# Reshaping an antibody against an HTH cro/C1-type domain

Our target was an HTH cro/C1-type domain-containing protein from Chloroflexota.

Target sequence: MSEQLKVLRQRRALSLSELAQLSNVGRVTINRIENGKQKPMPRTIRRLAQALQVSVEELTSDQGRLIQ

Starting antibody Fv, numbered sequentially along each chain: VH: QVQLVQSGAEVKKPGASVKVSCKASGYTFTKNLFSWVRQAPGQGIEWMGWIHPKLRRLNYAQKVQGRVTMTTDRSTSTAYMDLRSLRSDDTAVYYCARNSYDKDDDVYYFTSMGVWGQGTTVTVSS VL: DVVMTQSPLSLPVTLGQPASISCRSSQSLEDDDDFEELNWFQQRPGQSPRRLIYKISSRSSGVPDRFSGSGSGTDFTLKISRVEAEDVGFYYCMQRLDIPITFGGGTKVEIK

Backbone model:
Amino acid sequence: MSEQLKVLRQRRALSLSELAQLSNVGRVTINRIENGKQKPMPRTIRRLAQALQVSVEELTSDQGRLIQ
Amino acid sequence: QVQLVQSGAEVKKPGASVKVSCKASGYTFTKNLFSWVRQAPGQGIEWMGWIHPKLRRLNYAQKVQGRVTMTTDRSTSTAYMDLRSLRSDDTAVYYCARNSYDKDDDVYYFTSMGVWGQGTTVTVSS
Amino acid sequence: DVVMTQSPLSLPVTLGQPASISCRSSQSLEDDDDFEELNWFQQRPGQSPRRLIYKISSRSSGVPDRFSGSGSGTDFTLKISRVEAEDVGFYYCMQRLDIPITFGGGTKVEIK
């Protein structure tokens, strides 16, 4: 999920601050989640998915790992 | 120094529309979300929605969905709220408020509605 | 929707005495951030609302230290340690964790 969150955000040309405003999730929290330092609660996952305009399934997929 | 100045009071008949303006000054207009709320006479505060001037994203409260349009004009640093098909229960004071990161409140914390406009009274009566 | 319930609805207070206002949410406001997203607003007669407290307990700039906020989960409190004449008005809690953003019904503080 952490790699997928960063990919989806960057593809939409959103800064951490901009995603924070759209999702109502703190900028520091988003950074920690993207770097694997914090596991998000289900509510946080839903808000991020809504802000990115993707499904929860797409946001939580392991597609980033398969690129390795 | 940050100010939100709203348009003047309006008297409307049922079925009409109203467009309230909110002119921002003292900061970079495109950095922050704007919220619109309203307060009916003798009542509490009801959130109507928010809009982001740069990102062209918004959310409307379900109660007003379909009747409200929120827009911004970056060249004049002004946010607008247009409410259509007015009913008597739309009579209220309408406020704009700025959502922002505020460095005085710690850059790591997002705060909502730290700055408010003076309010615009909209009266809907036959 | 997250319902915010305030009590009391009316709070007559003697000048110089403490006041306490309760706010309860229908769902936990606990979040992945370091704090819960609960704010308090003051509306003096004839004026726009003014933010007093954000993130449960942080005072906005220019807010006197006689105002304090506390609480967690679903239960939150605004306290005024010594009520002054300028504190008359309505007080509202607000959650911004979920859409729609919702306010409590308000508490009228008045001098008896």

Every structure here, and every gain, loss or tie, was estimated by computation rather than measured.

## Round 1

We began with VH V107G + VH Y108G + VL E37R. Of the old residues, only VH Y108 reached the target, grazing its R27.

This binder was predicted to grip more firmly than the starting design, and it became our template. VL R37 hydrogen-bonded to the side chain and backbone of target N24, perhaps outweighing repulsion from nearby target R47. The glycines may also have contributed.

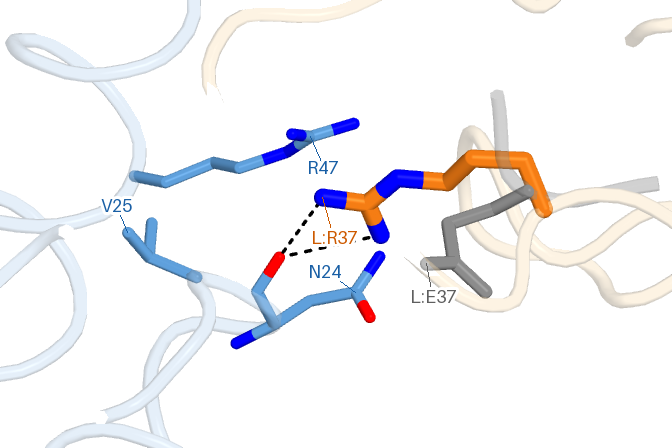
VL E37R near target N24, V25 and R47, with the old side chain gray, the new one orange and target residues blue. Throughout, dashed lines are the polar contacts of just the one model drawn; only those that persist from model to model count as bonds in the text.

## Round 2

Next came VH R57Q. The arginine lay against target L22 and Q53 and hydrogen-bonded to the target backbone at Q50 and A51.

The variant's predicted hold was weaker, so arginine stayed. Glutamine bonded to the backbone of target Q21 instead, while VH L33, W50 and L55 lost packing contacts. In this pose, arginine's reach probably helped seat its neighbours.

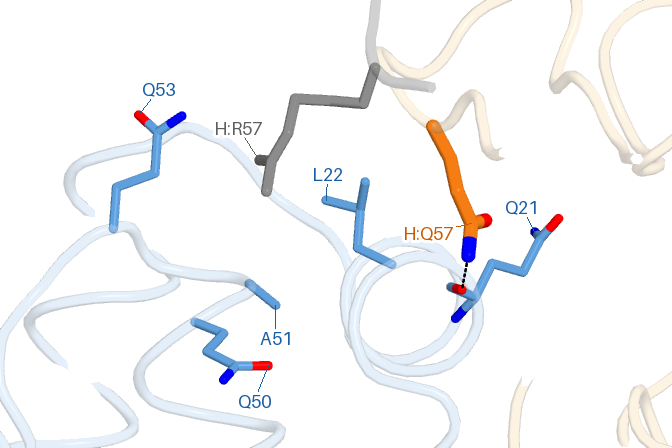
VH R57Q beside target Q21, L22, Q50, A51 and Q53.

## Round 3

VH R57K + VL F35W + VL L97T replaced that same arginine. VL F35 rested on target G26, while VL L97 touched target R43 and bonded through its backbone to N24 and R47.

The mutant was expected to bind less avidly than the template and was dropped. Lysine contacted only target L22, tryptophan found no steady partner, and threonine kept just the bond to target R47. Any of those losses could have mattered.

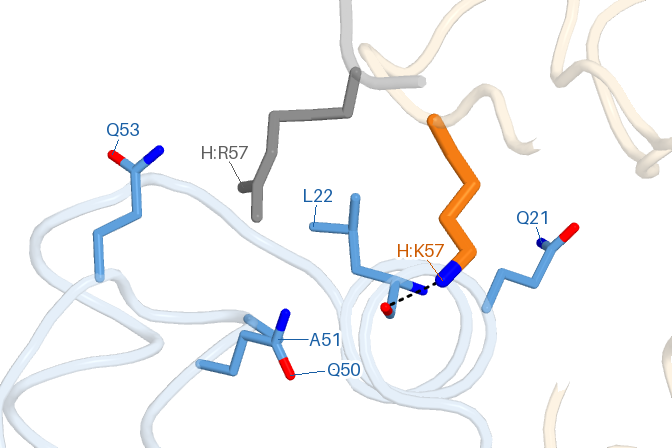
VH R57K beside target L22, Q50, A51 and Q53.

## Round 4

VL D32E lengthened an acid that touched target P40 and M41 and hydrogen-bonded to Q38, T44 and the M41 backbone.

Judged against the template, the swap conferred essentially no change in predicted binding, and we kept aspartate. Glutamate held the same hydrogen-bond partners, which suggested room for the extra carbon but little use for it.

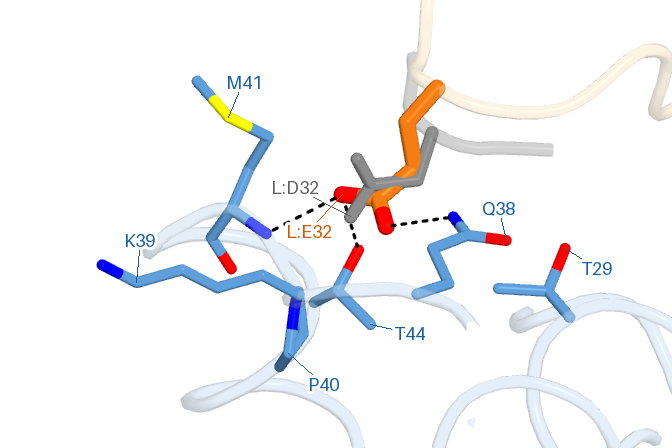
VL D32E among target Q38, P40, M41 and T44.

## Round 5

Then came VH H52L + VH L55I + VL D34I. The histidine hydrogen-bonded to target Q21, the leucine lay across target L14, E18 and L22, and the aspartate had no lasting contact.

The swaps stabilized the modelled complex and entered the template. The pose shifted: VH L52 met target E18 and L22, VH I55 met L14, and VL I34 met N24 and R47. VH N99 now hydrogen-bonded to target Q21. Hydrophobic packing, including against the carbon stems of charged residues, plausibly helped, though no single swap could be credited.

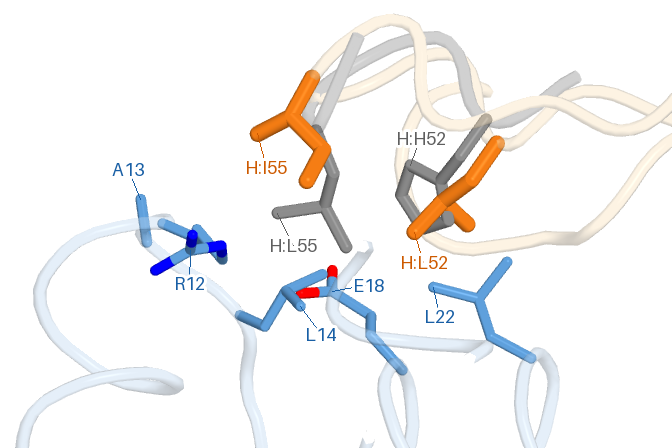
VH H52L + VH L55I near target L14, E18 and L22, with the old binder laid onto the new pose.

## Round 6

VL D33L + VL R96Y + VL D98E changed three charged residues. VL D33 hydrogen-bonded to target G26, Q38 and T44, VL R96 bonded to target Q21 and N24, and VL D98 formed a salt bridge with target R47.

The resulting binder was predicted to grip far less firmly, so the template stood. Leucine merely touched target M41, tyrosine kept only its backbone bond to target N24, and glutamate lost the bridge. Stripping away this polar network was the likely cause.

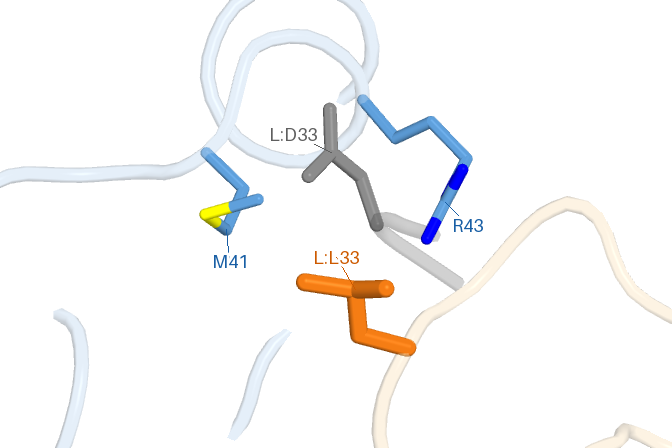
VL D33L near target M41 and R43, with the old binder laid onto the new pose.

## Round 7

What about VH N99A? The asparagine's amide hydrogen-bonded to target Q21.

With alanine, the computed hold was weaker, and we kept the template. The methyl group scarcely reached the glutamine, and no other contact changed, which pointed to the hydrogen bond itself as useful.

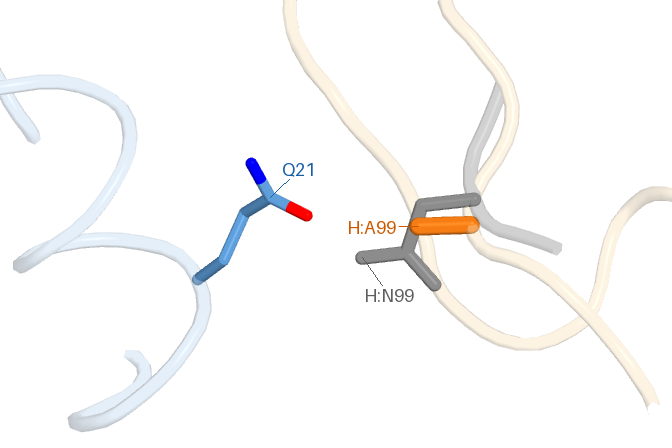
VH N99A beside target Q21.

## Round 8

VH Y109R replaced a tyrosine that just brushed target R27 and V28.

The mutant was expected to bind about as well as the template and was not adopted. The new arginine lay against target R27, where added packing and repulsion between positive charges may have cancelled.

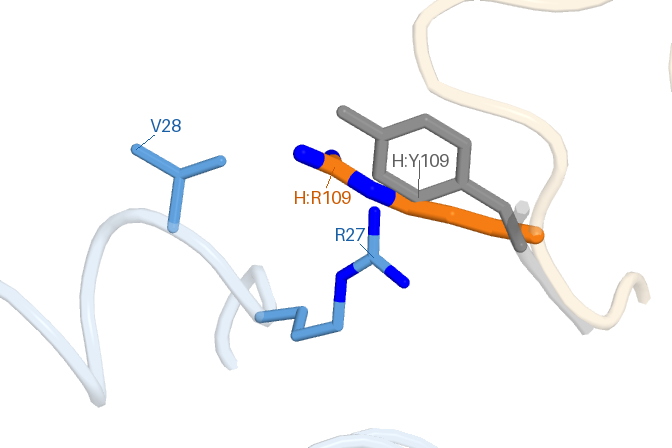
VH Y109R beside target R27 and V28.

## Round 9

We moved to VH K54F + VH I55F + VH F110M. The lysine formed a salt bridge with target E18 and bonded to the A13 backbone. VH I55 touched target L14, and VH F110 covered target S17 and Q21.

Against the template, these swaps conferred diminished predicted binding and were discarded. VH F54 had no stable contact, VH F55 moved to target A13 and E18, and VH M110 kept only Q21. A ring cannot replace lysine's charge pairing, which may explain part of the loss.

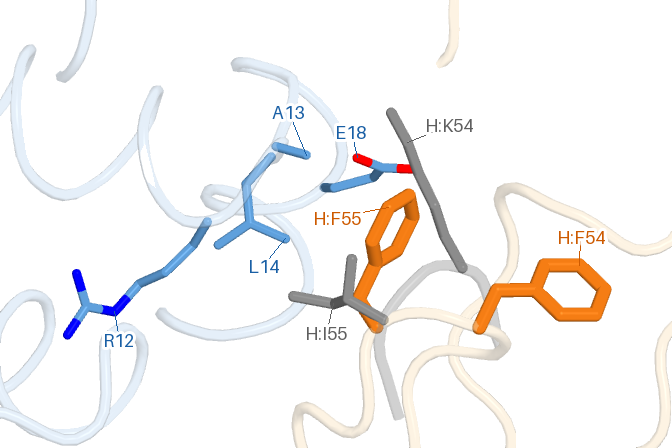
VH K54F + VH I55F near target A13, L14 and E18.

## Round 10

VH L33M + VH K54F + VL I34L again replaced the lysine paired with target E18. VH L33 leaned on target Q21, and VL I34 on target N24 and R47.

The combination greatly destabilized the modelled complex and was set aside. In a shifted pose, methionine kept only a backbone bond to target Q21, phenylalanine touched E18, and VL L34 disengaged. VH K31 gained a bridge to target E18, but VH N99 lost its bond to Q21. The damage seemed to be spread across both chains.

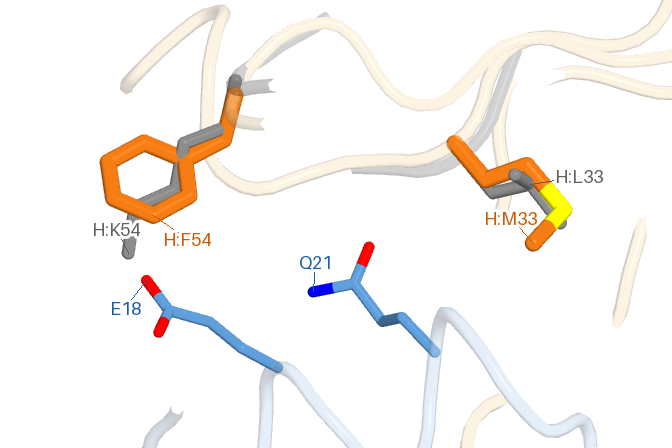
VH L33M + VH K54F near target E18 and Q21, with the old binder laid onto the new pose.

## Round 11

VL I99N put a polar amide where isoleucine rested on target Q50.

This variant's predicted hold was weaker, so isoleucine remained. Asparagine found no steady partner, and VL I34 slipped off target N24. Although target Q50 was polar, it apparently offered a useful surface for nonpolar packing.

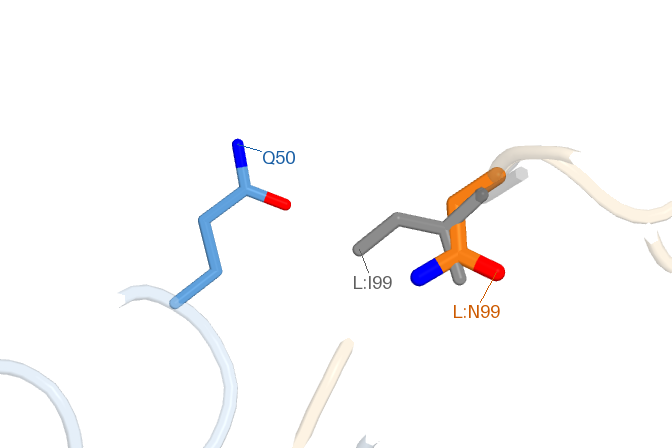
VL I99N beside target Q50.

## Round 12

VH N99H brought us back to the asparagine bonded to target Q21.

The mutant was expected to bind less avidly than the template, which we retained. Histidine only skimmed that glutamine, although VH L33 and F110 gained packing on target L22 and A20, respectively. Together with the alanine result, this suggested that a well-placed amide mattered more than polarity alone.

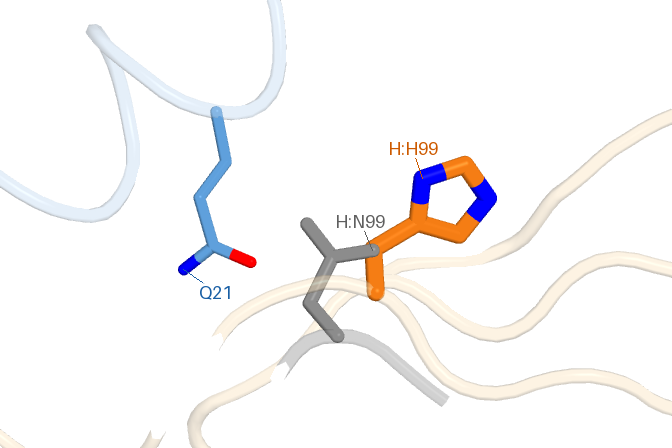
VH N99H beside target Q21.

## Round 13

VL L97F enlarged a residue whose only contact at this stage ran from its backbone to target R47.

Judged against the template, it conferred improved predicted binding and was carried forward. Phenylalanine kept that hydrogen bond and also settled against target R43. Aromatic rings suit arginine's flat, positively charged end, a plausible reason for the gain.

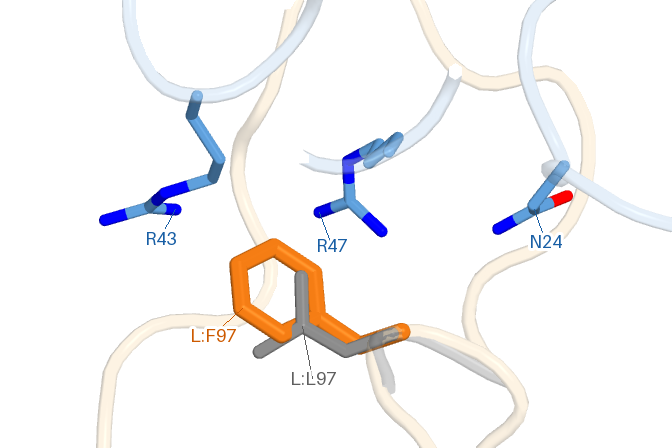
VL L97F near target N24, R43 and R47.

## Round 14

VH L52I + VH I55V + VL E36D kept each residue's chemical class. VH L52 touched target E18 and L22, VH I55 touched L14, and the VL E36 backbone bonded to target N24.

This binder was predicted to grip far less firmly and was dropped. All three positions kept their partners, but VH K54 lost its bond to target A13 and its packing on E18, and VH R57 its packing on target Q53. Altered shapes may have displaced these neighbours, though the contacts hardly explained so large a fall.

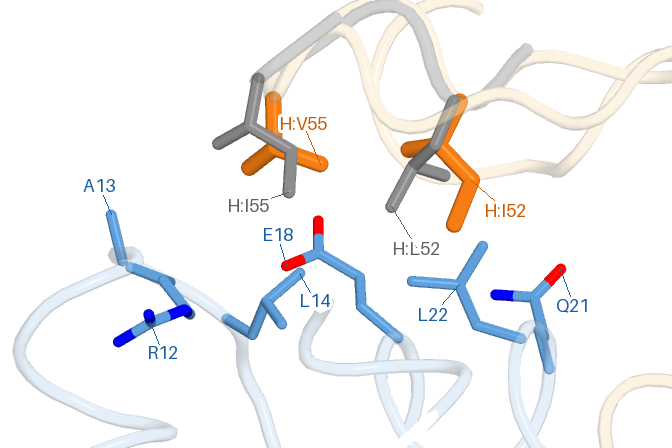
VH L52I + VH I55V near target A13, L14, E18 and L22.

## Round 15

VH R57Q returned on the newer template. Here arginine touched target L22, bonded to Q53, and lay against the target's positively charged R12.

The predicted hold was essentially unchanged, and arginine stayed. Glutamine kept the packing on target L22 and Q53 and hydrogen-bonded to R12 and the A51 backbone. Why the difference from round 2? In the shifted pose, relief from charge repulsion probably offset the shorter reach.

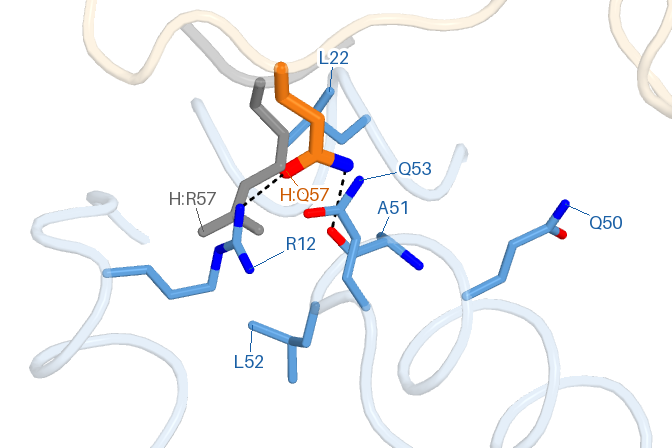
VH R57Q among target R12, L22, A51 and Q53.

## Round 16

VH L33F + VH R57Y + VL R96M replaced that arginine beside target R12, a leucine on target Q21, and VL R96, which bonded to the target backbone at Q21 and L22 and contacted N24.

These swaps strongly destabilized the modelled complex and were not kept. Both rings found packing around target L22, but methionine retained only its backbone bond to target N24. VH K31, N99 and G108 also lost hydrogen bonds. Added bulk apparently could not repay the lost polar contacts.

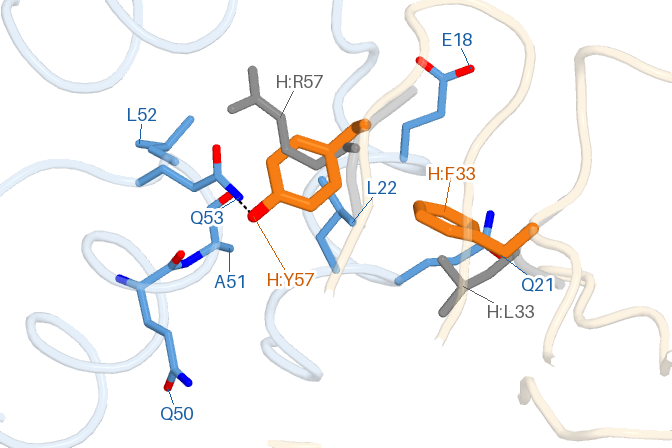
VH L33F + VH R57Y near target Q21, L22, Q50, A51 and Q53.

## Round 17

In VH L52D + VL D31G + VL I99R, the old leucine sat on target E18 and L22, the aspartate formed a salt bridge with target R47, and the isoleucine touched target Q50.

The mutant was expected to bind far less avidly, so the template stood. VH D52 kept only target L22, glycine lost the bridge, and VL R99 hydrogen-bonded to target Q50. Placing an acid near target E18 while removing one from beside R47 was probably costly.

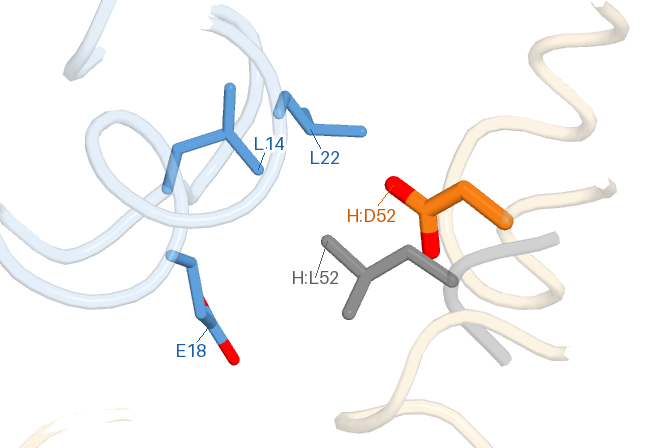
VH L52D near target L14, E18 and L22.

## What this target wanted

The best design combined rounds 1, 5 and 13: VH H52L + L55I + V107G + Y108G, and VL D34I + E37R + L97F. It was predicted to bind far better than the start, with a confidently modelled interface.

Final sequence: VH: QVQLVQSGAEVKKPGASVKVSCKASGYTFTKNLFSWVRQAPGQGIEWMGWILPKIRRLNYAQKVQGRVTMTTDRSTSTAYMDLRSLRSDDTAVYYCARNSYDKDDDGGYFTSMGVWGQGTTVTVSS VL: DVVMTQSPLSLPVTLGQPASISCRSSQSLEDDDIFERLNWFQQRPGQSPRRLIYKISSRSSGVPDRFSGSGSGTDFTLKISRVEAEDVGFYYCMQRFDIPITFGGGTKVEIK

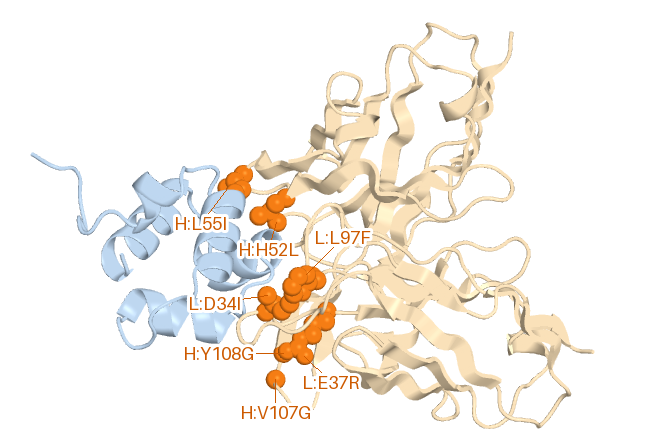
The whole final complex, with the target pale blue, the binder pale orange and side chains that differ from the start as orange spheres.

So what did the predictions favor? Single swaps gave the clearest answers: an amide at VH 99 for target Q21, an aromatic ring at VL 97 for target R43, and a hydrophobic side chain at VL 99 for target Q50.

With less certainty, grouped swaps favored aliphatic packing from VH L52, VH I55 and VL I34, opposite charges from VH K54 and VL D31 against target E18 and R47, and hydrogen bonds from VL D33 and R96. VL 32 and VH 109 tolerated the swaps tried, while tolerance at VH 57 depended on the template.

The predictions argued against trading polar anchors for bulky nonpolar groups, placing an acid beside target E18, or assuming that chemically similar side chains were interchangeable.